The target is a KTSC domain-containing protein from Gammaproteobacteria, and the sequence used here may be a single domain of it.

Target sequence: MANSTHGLTDMCIEIYYESDPIMGVNTSYDLNGKRHYDFFSSLYLFNVWASFEFSNSELIEVTNNNYHQLVEQGKI

The site spans a set of strands carrying Glu18, Met23, Asn26, Tyr37 and Phe39, a loop around Asn64, and a helix bearing Tyr67 and Val71. The binder is a nanobody (VHH), numbered sequentially along its chain rather than by an antibody scheme.

Starting nanobody: QVQLQESGGGLVQPGGSLTLSCAASGYISSNGNIGWFRQAPGKENEGVAAIAIGSGITTYADSVKGRFTISRDNAKDTVYLRMNSLKPEDTAIYYCASREGFGFRPEYYKYWGQGTQVTVSS

This is the structural model for those sequences.
Amino acid sequence: MANSTHGLTDMCIEIYYESDPIMGVNTSYDLNGKRHYDFFSSLYLFNVWASFEFSNSELIEVTNNNYHQLVEQGKI
Amino acid sequence: QVQLQESGGGLVQPGGSLTLSCAASGYISSNGNIGWFRQAPGKENEGVAAIAIGSGITTYADSVKGRFTISRDNAKDTVYLRMNSLKPEDTAIYYCASREGFGFRPEYYKYWGQGTQVTVSS
Repeated sequence: MANSTHGLTDMCIEIYYESDPIMGVNTSYDLNGKRHYDFFSSLYLFNVWASFEFSNSELIEVTNNNYHQLVEQGKI
Repeated sequence: QVQLQESGGGLVQPGGSLTLSCAASGYISSNGNIGWFRQAPGKENEGVAAIAIGSGITTYADSVKGRFTISRDNAKDTVYLRMNSLKPEDTAIYYCASREGFGFRPEYYKYWGQGTQVTVSS
């Protein structure tokens, strides 16, 4: 049985992203007490970046269902 | 409460340049952004450019990339949209707006200016 390295050696962070087919993908995440922002011209590039830079991250899409709660919780 | 006021619109020939200003009064969160949107008659409101208040990171619609530049004055709550190489299809009412979080979805923008007309024609 293959061992999962998810959550064993890497920090698991939450990466929030807002995707638009024309404008691209806007992202934010907290790392070491500081909020970082990044932009990708496509969802493909965003997913490639996340898999290489933060392989153990949780990718959370900002949608109409969670936007206001995420703002209230200070996550975005 | 945030108040936003656009200025700098006008009539310009194709290939011309124009700089729009967005003066903001009131509190804008460092986690938010200011964006420019435009709406031509009979078309949906579309995002043009945005700048994240805290980081200064900018984004652009593909249709304006390389021609438009969004910037912010460090000493002022003013955001600029410098528009170069204007085309007839850039004709629209341009709005500045602000939101919490970083993105282009217009439904998340809480405060909107009244708009400034940009017309590109011979």

Structures and outcomes alike come from a prediction model, so real binding may differ. At the outset, the nanobody's CDR2 covers the target's Tyr37 and Phe39, while its CDR3 reaches from Tyr37 past Glu18 to the helix. Each candidate is made from, and compared with, the best design so far, called the reference. Mutated residues always belong to the nanobody, and the partners they touch belong to the target.

## Candidate 1: positions 99 and 108

Mutating Arg99 to Gln and Tyr108 to Gly, both in CDR3, is predicted to diminish binding. In the reference, Arg99 forms a salt bridge with the target's Glu18, while Tyr108 lies against Glu18, Asn64 and Tyr67 and hydrogen-bonds to the loop. Glutamine lacks the charge and glycine the ring, so either loss could explain why the model cannot place this candidate reliably.

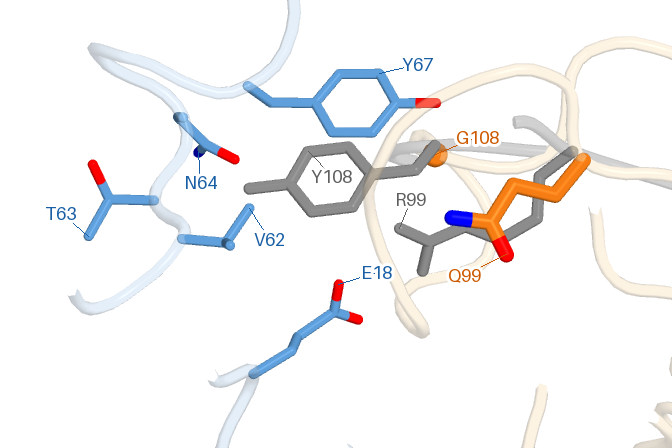
Arg99 to Gln and Tyr108 to Gly, overlaid on the earlier pose near the target's Glu18, Asn64 and Tyr67, with old side chains gray, new ones orange and target residues blue. In every panel, a dashed line is a polar contact in that particular model; the text follows the consensus of the predictions, so the two can differ.

## Candidate 2: position 103

With Gly103 to Asp in CDR3, the nanobody is less likely to bind, by the model. The glycine only grazes the target's Glu18 and Asn26, and the mutant has no dependable placement. Aspartate may crowd this spot, repel Glu18 or restrict a bend that needs glycine's flexibility.

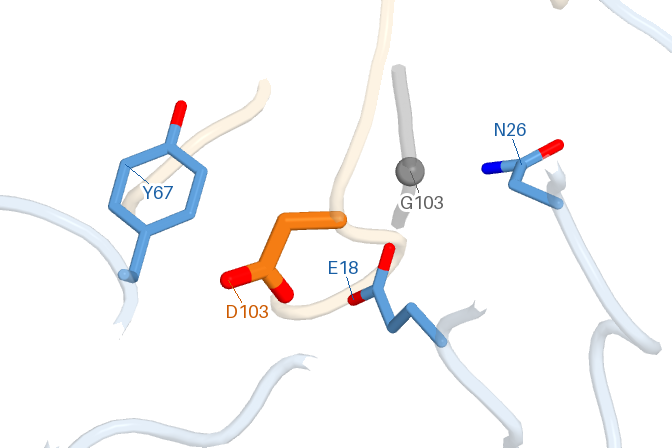
Gly103 to Asp beside the target's Glu18, Asn26 and Tyr67.

## Candidate 3: positions 55, 105 and 108

Together, Ser55 to Gln in CDR2 and Arg105 to Lys and Tyr108 to Phe in CDR3 are predicted to boost binding. The longer Gln55 stays against the target's Tyr37 and reaches the backbone of Arg35 with a hydrogen bond. Lys105 holds Glu18 much as arginine did.

Phe108 gives up tyrosine's hydrogen bonds to the loop but nestles among Glu18, Val62, Thr63, Asn64 and Tyr67, with a backbone hydrogen bond to Tyr67. The hydroxyl therefore seems dispensable. The nanobody's Thr59 also gains a hydrogen bond to Asn26. Credit cannot be divided among the mutations, and all three enter the new reference.

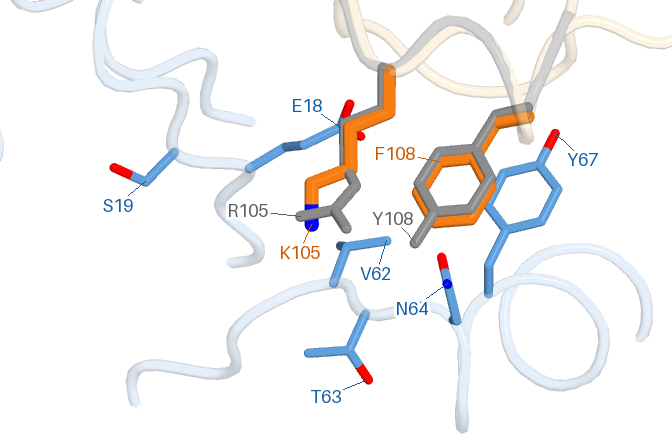
Arg105 to Lys and Tyr108 to Phe near the target's Glu18, Val62, Asn64 and Tyr67.

## Candidate 4: positions 100 and 104

The CDR3 pair Glu100 to Lys and Phe104 to Val makes binding less likely, by the model. Lys100 keeps the backbone hydrogen bond to the target's Tyr67 and the contact with Val71. Val104 still touches Met23, but both it and Lys105 lose their backbone hydrogen bonds to Glu18. That loosening may outweigh a new backbone bond between the nanobody's Asn31 and the target's Tyr37.

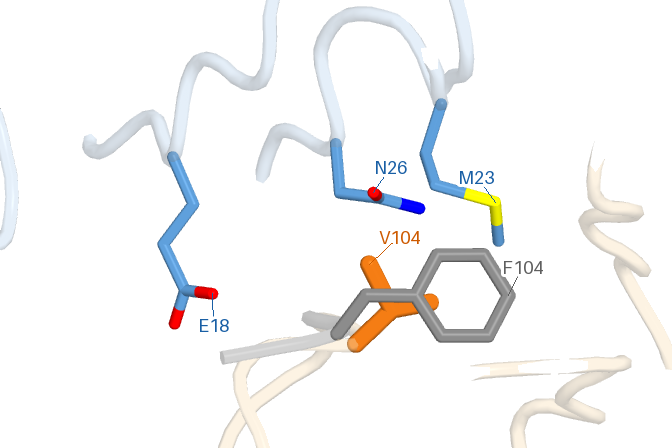
Phe104 to Val beside the target's Glu18, Met23 and Asn26.

## Candidate 5: positions 31 and 104

Combining Asn31 to Glu in CDR1 with Phe104 to Val is predicted to boost binding. Position 31 remains at the fringe, near the target's Arg35 and Ile76. This time Val104 keeps the backbone hydrogen bond to Glu18, adds one to Asn26, and rests against Met23 and Asn26. The nanobody's Ile57 and Phe102 gain contact with Phe39, although the Thr59 bond to Asn26 and some other contacts disappear.

Valine is evidently acceptable here, which suggests that Lys100 contributed to the previous setback. Both mutations are carried forward.

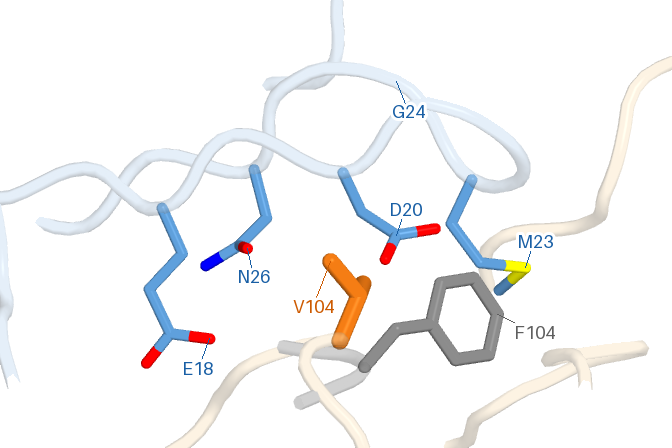
Phe104 to Val among the target's Glu18, Asp20, Met23 and Asn26.

## Candidate 6: positions 103 and 108

Changing Gly103 to Tyr and Phe108 to Ile is predicted to diminish binding sharply, and no trustworthy complex emerges. A large ring now occupies the glycine position beside the target's Glu18 and Asn26, while a branched side chain replaces the flat ring against the Val62 to Asn64 loop. Either could spoil the fit.

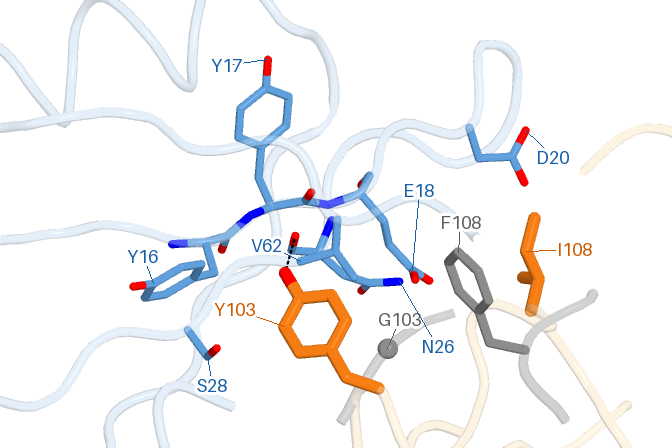
Gly103 to Tyr and Phe108 to Ile near the target's Glu18, Asn26 and Val62.

## Candidate 7: positions 59 and 100

A nanobody with Thr59 to Ser in CDR2 and Glu100 to Asp is far less likely to bind, by the model. Thr59 had touched the target's Phe39, and Glu100 had met Tyr67 and Val71. Each mutation removes just one carbon, yet the placement becomes uncertain. The contacts do not explain so large an effect.

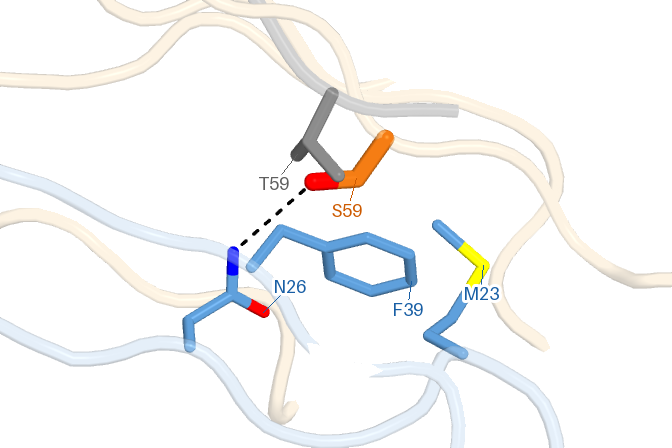
Thr59 to Ser near the target's Met23, Asn26 and Phe39.

## Candidate 8: positions 58 and 102

Thr58 to Ser in CDR2, with Phe102 to Ile in CDR3, is predicted to diminish binding greatly. Position 58 loses only a faint contact with the target's Phe39. Phe102 had touched both Tyr37 and Phe39, whereas isoleucine meets Tyr37 and Asn26. The nanobody's Ile57 also leaves Phe39, and Val104 leaves Asn26. Despite a few new contacts elsewhere, a flat ring probably suits this aromatic patch better.

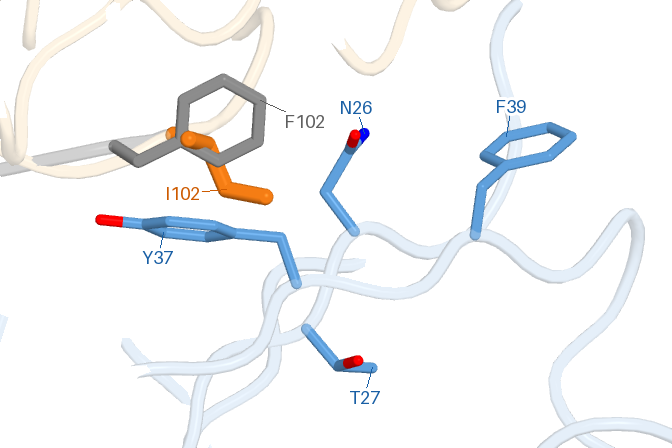
Phe102 to Ile beside the target's Asn26, Tyr37 and Phe39.

## Candidate 9: position 106

On its own, Pro106 to Arg in CDR3 is predicted to boost binding. Proline only brushes the target's Asp20, arginine finds no lasting partner, and the nanobody's Gln55 loses its bond to Arg35, so the contacts do not explain the gain. A freer backbone, or general attraction to the acidic residues nearby, might contribute. Arg106 joins the reference.

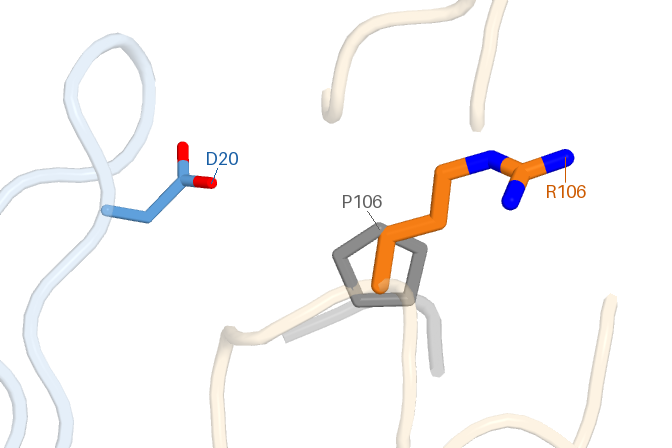
Pro106 to Arg near the target's Asp20.

## Candidate 10: positions 55, 59 and 99

With Gln55 to Tyr, Thr59 to Asn and Arg99 to His, binding is much less likely, by the model. The original residues met the target's Tyr37, Phe39 and Glu18, respectively, and the candidate cannot be positioned with confidence. Histidine, shorter and mostly neutral, is a poor substitute in a salt bridge, though the CDR2 mutations may share the blame.

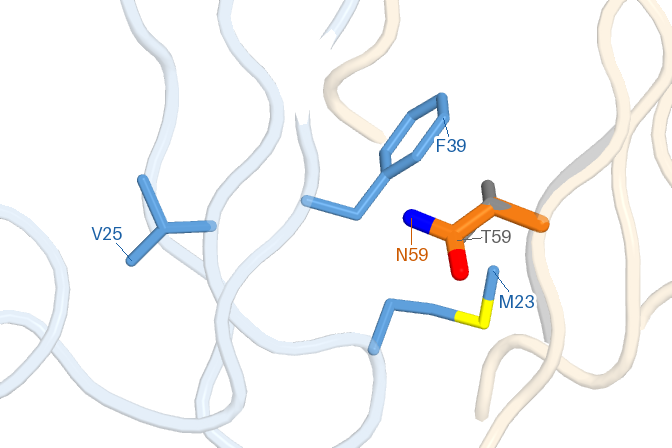
Thr59 to Asn, overlaid on the earlier pose near the target's Met23, Val25 and Phe39.

## Candidate 11: position 105

Returning Lys105 to Arg is predicted to diminish binding markedly. Arginine still leans on the target's Glu18 but loses the backbone hydrogen bond to it, and the nanobody's Val104 loses its bond to Asn26. The charge is unchanged, so the bulkier tip of arginine may fit less well in this reference. Because the mutation stands alone, it is direct evidence for lysine here.

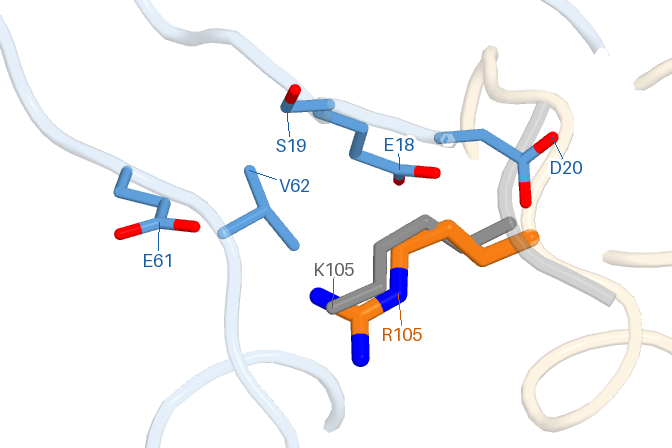
Lys105 to Arg among the target's Glu18, Asp20, Glu61 and Val62.

## Candidate 12: positions 57, 100 and 105

Ile57 to Thr in CDR2, Glu100 to Asp and Lys105 to Arg together leave the nanobody less likely to bind, by the model. The smaller Thr57 keeps the target's Tyr37 but loses Phe39, as does the nanobody's Phe102. Asp100 preserves the contacts with Tyr67 and Val71.

Arg105 retains its backbone bond to Glu18 this time, so arginine does not inevitably break it. The Val104 bond to Asn26 is again missing.

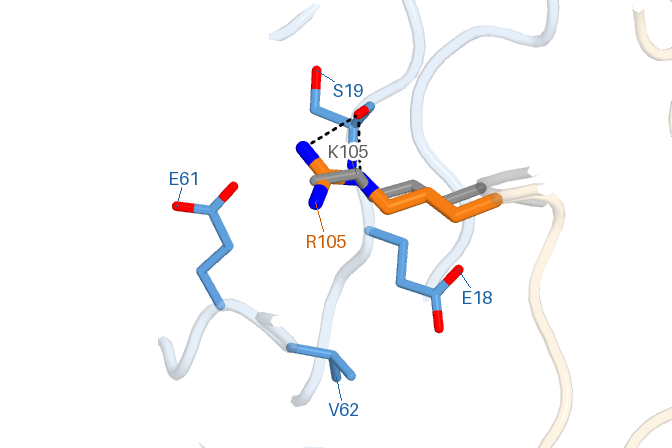
Lys105 to Arg beside the target's Glu18, Ser19, Glu61 and Val62.

## Candidate 13: positions 57, 99 and 102

The combination of Ile57 to Ala, Arg99 to Lys and Phe102 to Tyr is predicted to diminish binding severely, leaving no credible arrangement of the complex. Ile57 and Phe102 had both covered the target's Tyr37 and Phe39. Alanine offers them less surface, and tyrosine brings a polar hydroxyl. Lysine keeps the charge facing Glu18 but changes its reach. No single cause can be isolated.

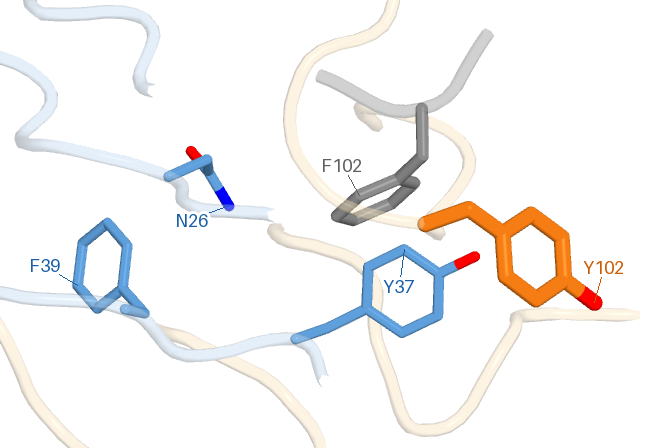
Phe102 to Tyr near the target's Asn26, Tyr37 and Phe39.

## Candidate 14: positions 50 and 55

Mutating Ala50 to Gly and Gln55 to Gly in CDR2 makes binding far less likely, by the model. Ala50 had skimmed the target's Met23, and Gln55 had rested on Tyr37. The model now settles on no reliable pose. Paired glycines remove contact surface and may also make CDR2 too flexible.

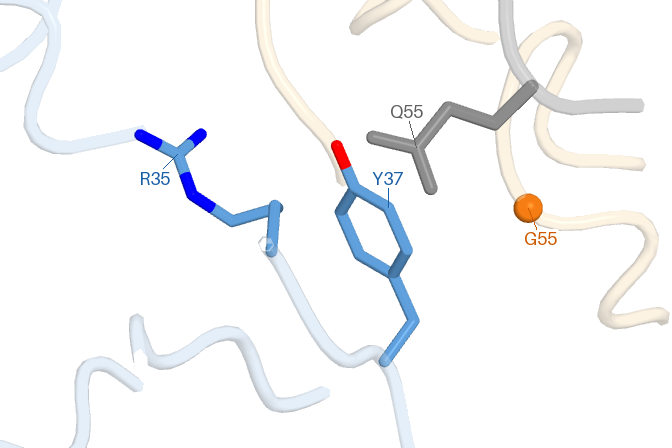
Gln55 to Gly beside the target's Arg35 and Tyr37.

## Candidate 15: positions 102 and 108

Replacing two CDR3 rings, Phe102 to Ile and Phe108 to Asn, is predicted to diminish binding steeply. One had lain against the target's Tyr37 and Phe39, the other between Glu18, the loop and Tyr67. Without them the placement is doubtful, consistent with a need for broad, flat side chains on both sides of the site.

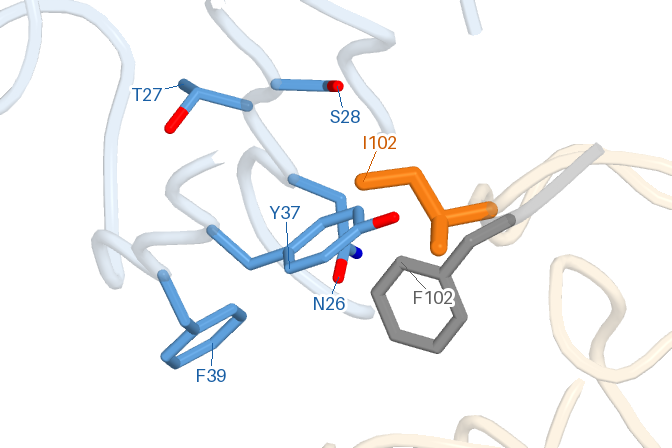
Phe102 to Ile near the target's Asn26, Tyr37 and Phe39.

## Candidate 16: positions 101 and 102

The candidate carrying Gly101 to Trp and Phe102 to Tyr in CDR3 is much less likely to bind, by the model. Where glycine made only passing contact, tryptophan presses against the target's Tyr67, Val71 and Ile76. However, the nanobody's Glu100 loses its hold on Tyr67 and Val71, and Tyr102 trades Phe39 for Asn26. The new bulk seems to displace its neighbor, a reminder that added contact can cost existing interactions.

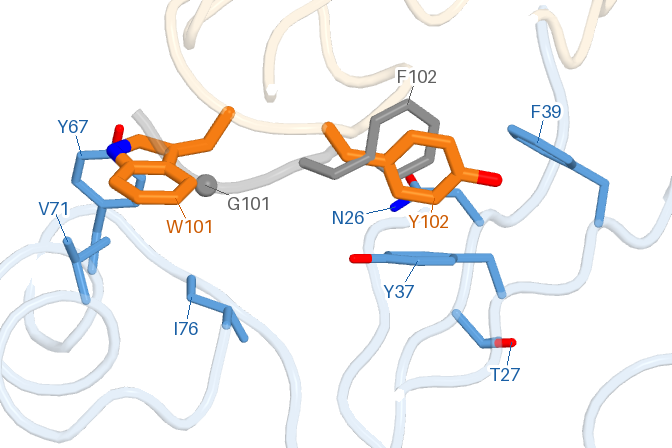
Gly101 to Trp and Phe102 to Tyr with the target's Tyr37, Phe39, Tyr67, Val71 and Ile76.

## Candidate 17: positions 104 and 108

Val104 to Ala with Phe108 to Tyr is predicted to diminish binding. The nanobody shifts on the target. Ala104 leaves Glu18, Met23 and Asn26 for Asn64, Tyr108 retains only Glu18, and the nanobody's Gln55 and Ile57 come off Tyr37. Since tyrosine sat well against the loop in the starting design, the loss of valine's bulk is a plausible, though unproven, cause of the shift.

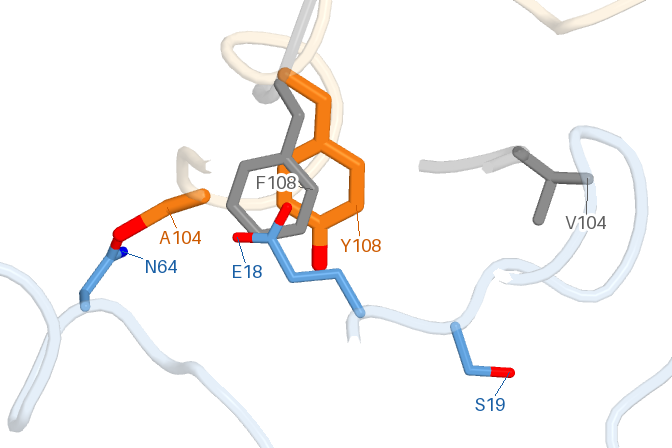
Val104 to Ala and Phe108 to Tyr, with the old binder overlaid on the new pose near the target's Glu18, Ser19 and Asn64.

## Candidate 18: positions 101 and 108

By the model, Gly101 to Asp and Phe108 to Leu make the nanobody far less likely to bind. Asp101 gains a hydrogen bond to the target's Tyr67 but brings a negative charge close to Glu18, and the nanobody's Glu100 loses its backbone bond to Tyr67. Leu108 keeps only Tyr67 among phenylalanine's partners. Charge repulsion and poorer filling may both count.

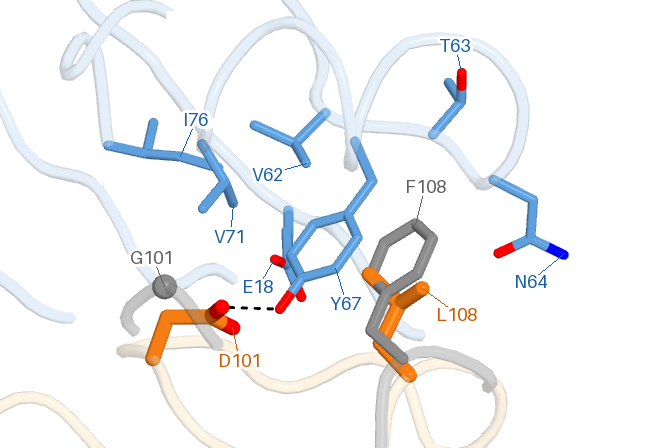
Gly101 to Asp and Phe108 to Leu near the target's Glu18, Val62, Asn64 and Tyr67.

## Candidate 19: positions 57 and 100

Introducing Ile57 to Phe and Glu100 to Gln is predicted to boost binding. The ring at 57 spans the target's Tyr37, Asp38 and Phe39, extending isoleucine's coverage. Gln100 keeps the contacts with Tyr67 and Val71 while shedding a negative charge, which may suit this acidic target.

The nanobody's Ala52 now touches Tyr37, and Gln55 and Thr59 regain their hydrogen bonds to Arg35 and Asn26. In exchange, Thr59 and Phe102 leave Phe39, and Val104 loses its bond to Asn26. Both mutations are kept, with their separate contributions unknown.

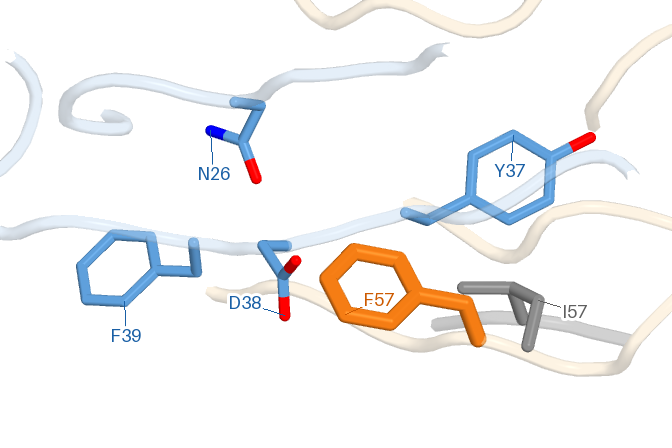
Ile57 to Phe against the target's Tyr37, Asp38 and Phe39.

## What this target wants

Candidate 19 is the best design overall. By the model, it is far more likely to bind than the starting nanobody, and its interface is predicted with confidence. It carries Glu31, Gln55, Phe57, Gln100, Val104, Lys105, Arg106 and Phe108 in place of the original residues.

Final nanobody: QVQLQESGGGLVQPGGSLTLSCAASGYISSEGNIGWFRQAPGKENEGVAAIAIGQGFTTYADSVKGRFTISRDNAKDTVYLRMNSLKPEDTAIYYCASRQGFGVKREFYKYWGQGTQVTVSS

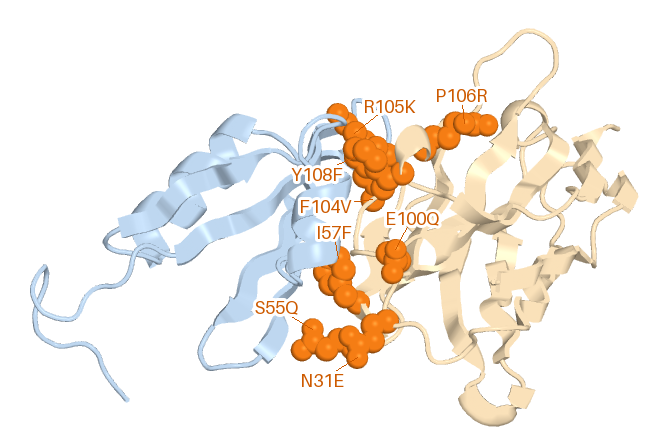
The whole final complex, with the target pale blue, the binder pale orange and side chains that differ from the start as orange spheres.

Around the target's Glu18, the predictions favor positive charge and backbone hydrogen bonds. The nanobody's Arg99 supplies a salt bridge, Val104 and Lys105 supply the backbone bonds, and Lys105 also pairs with the target's Glu61. Single mutations support lysine over arginine at 105 and arginine over proline at 106.

On the target's Tyr37 and Phe39, they favor broad nonpolar coverage from the nanobody's Phe57 and Phe102, flanked by hydrogen bonds from Gln55 and Thr59. Another ring, Phe108, fits between the target's loop and Tyr67, while neutral Gln100 meets the helix and Val104 covers Met23.

The predictions argue against replacing the nanobody's Gly101 or Gly103 with bulky or acidic residues, giving up the rings at 102 and 108, shrinking CDR2 side chains, and altering Arg99. Most of these warnings come from combined mutations, so they are less certain for any one position.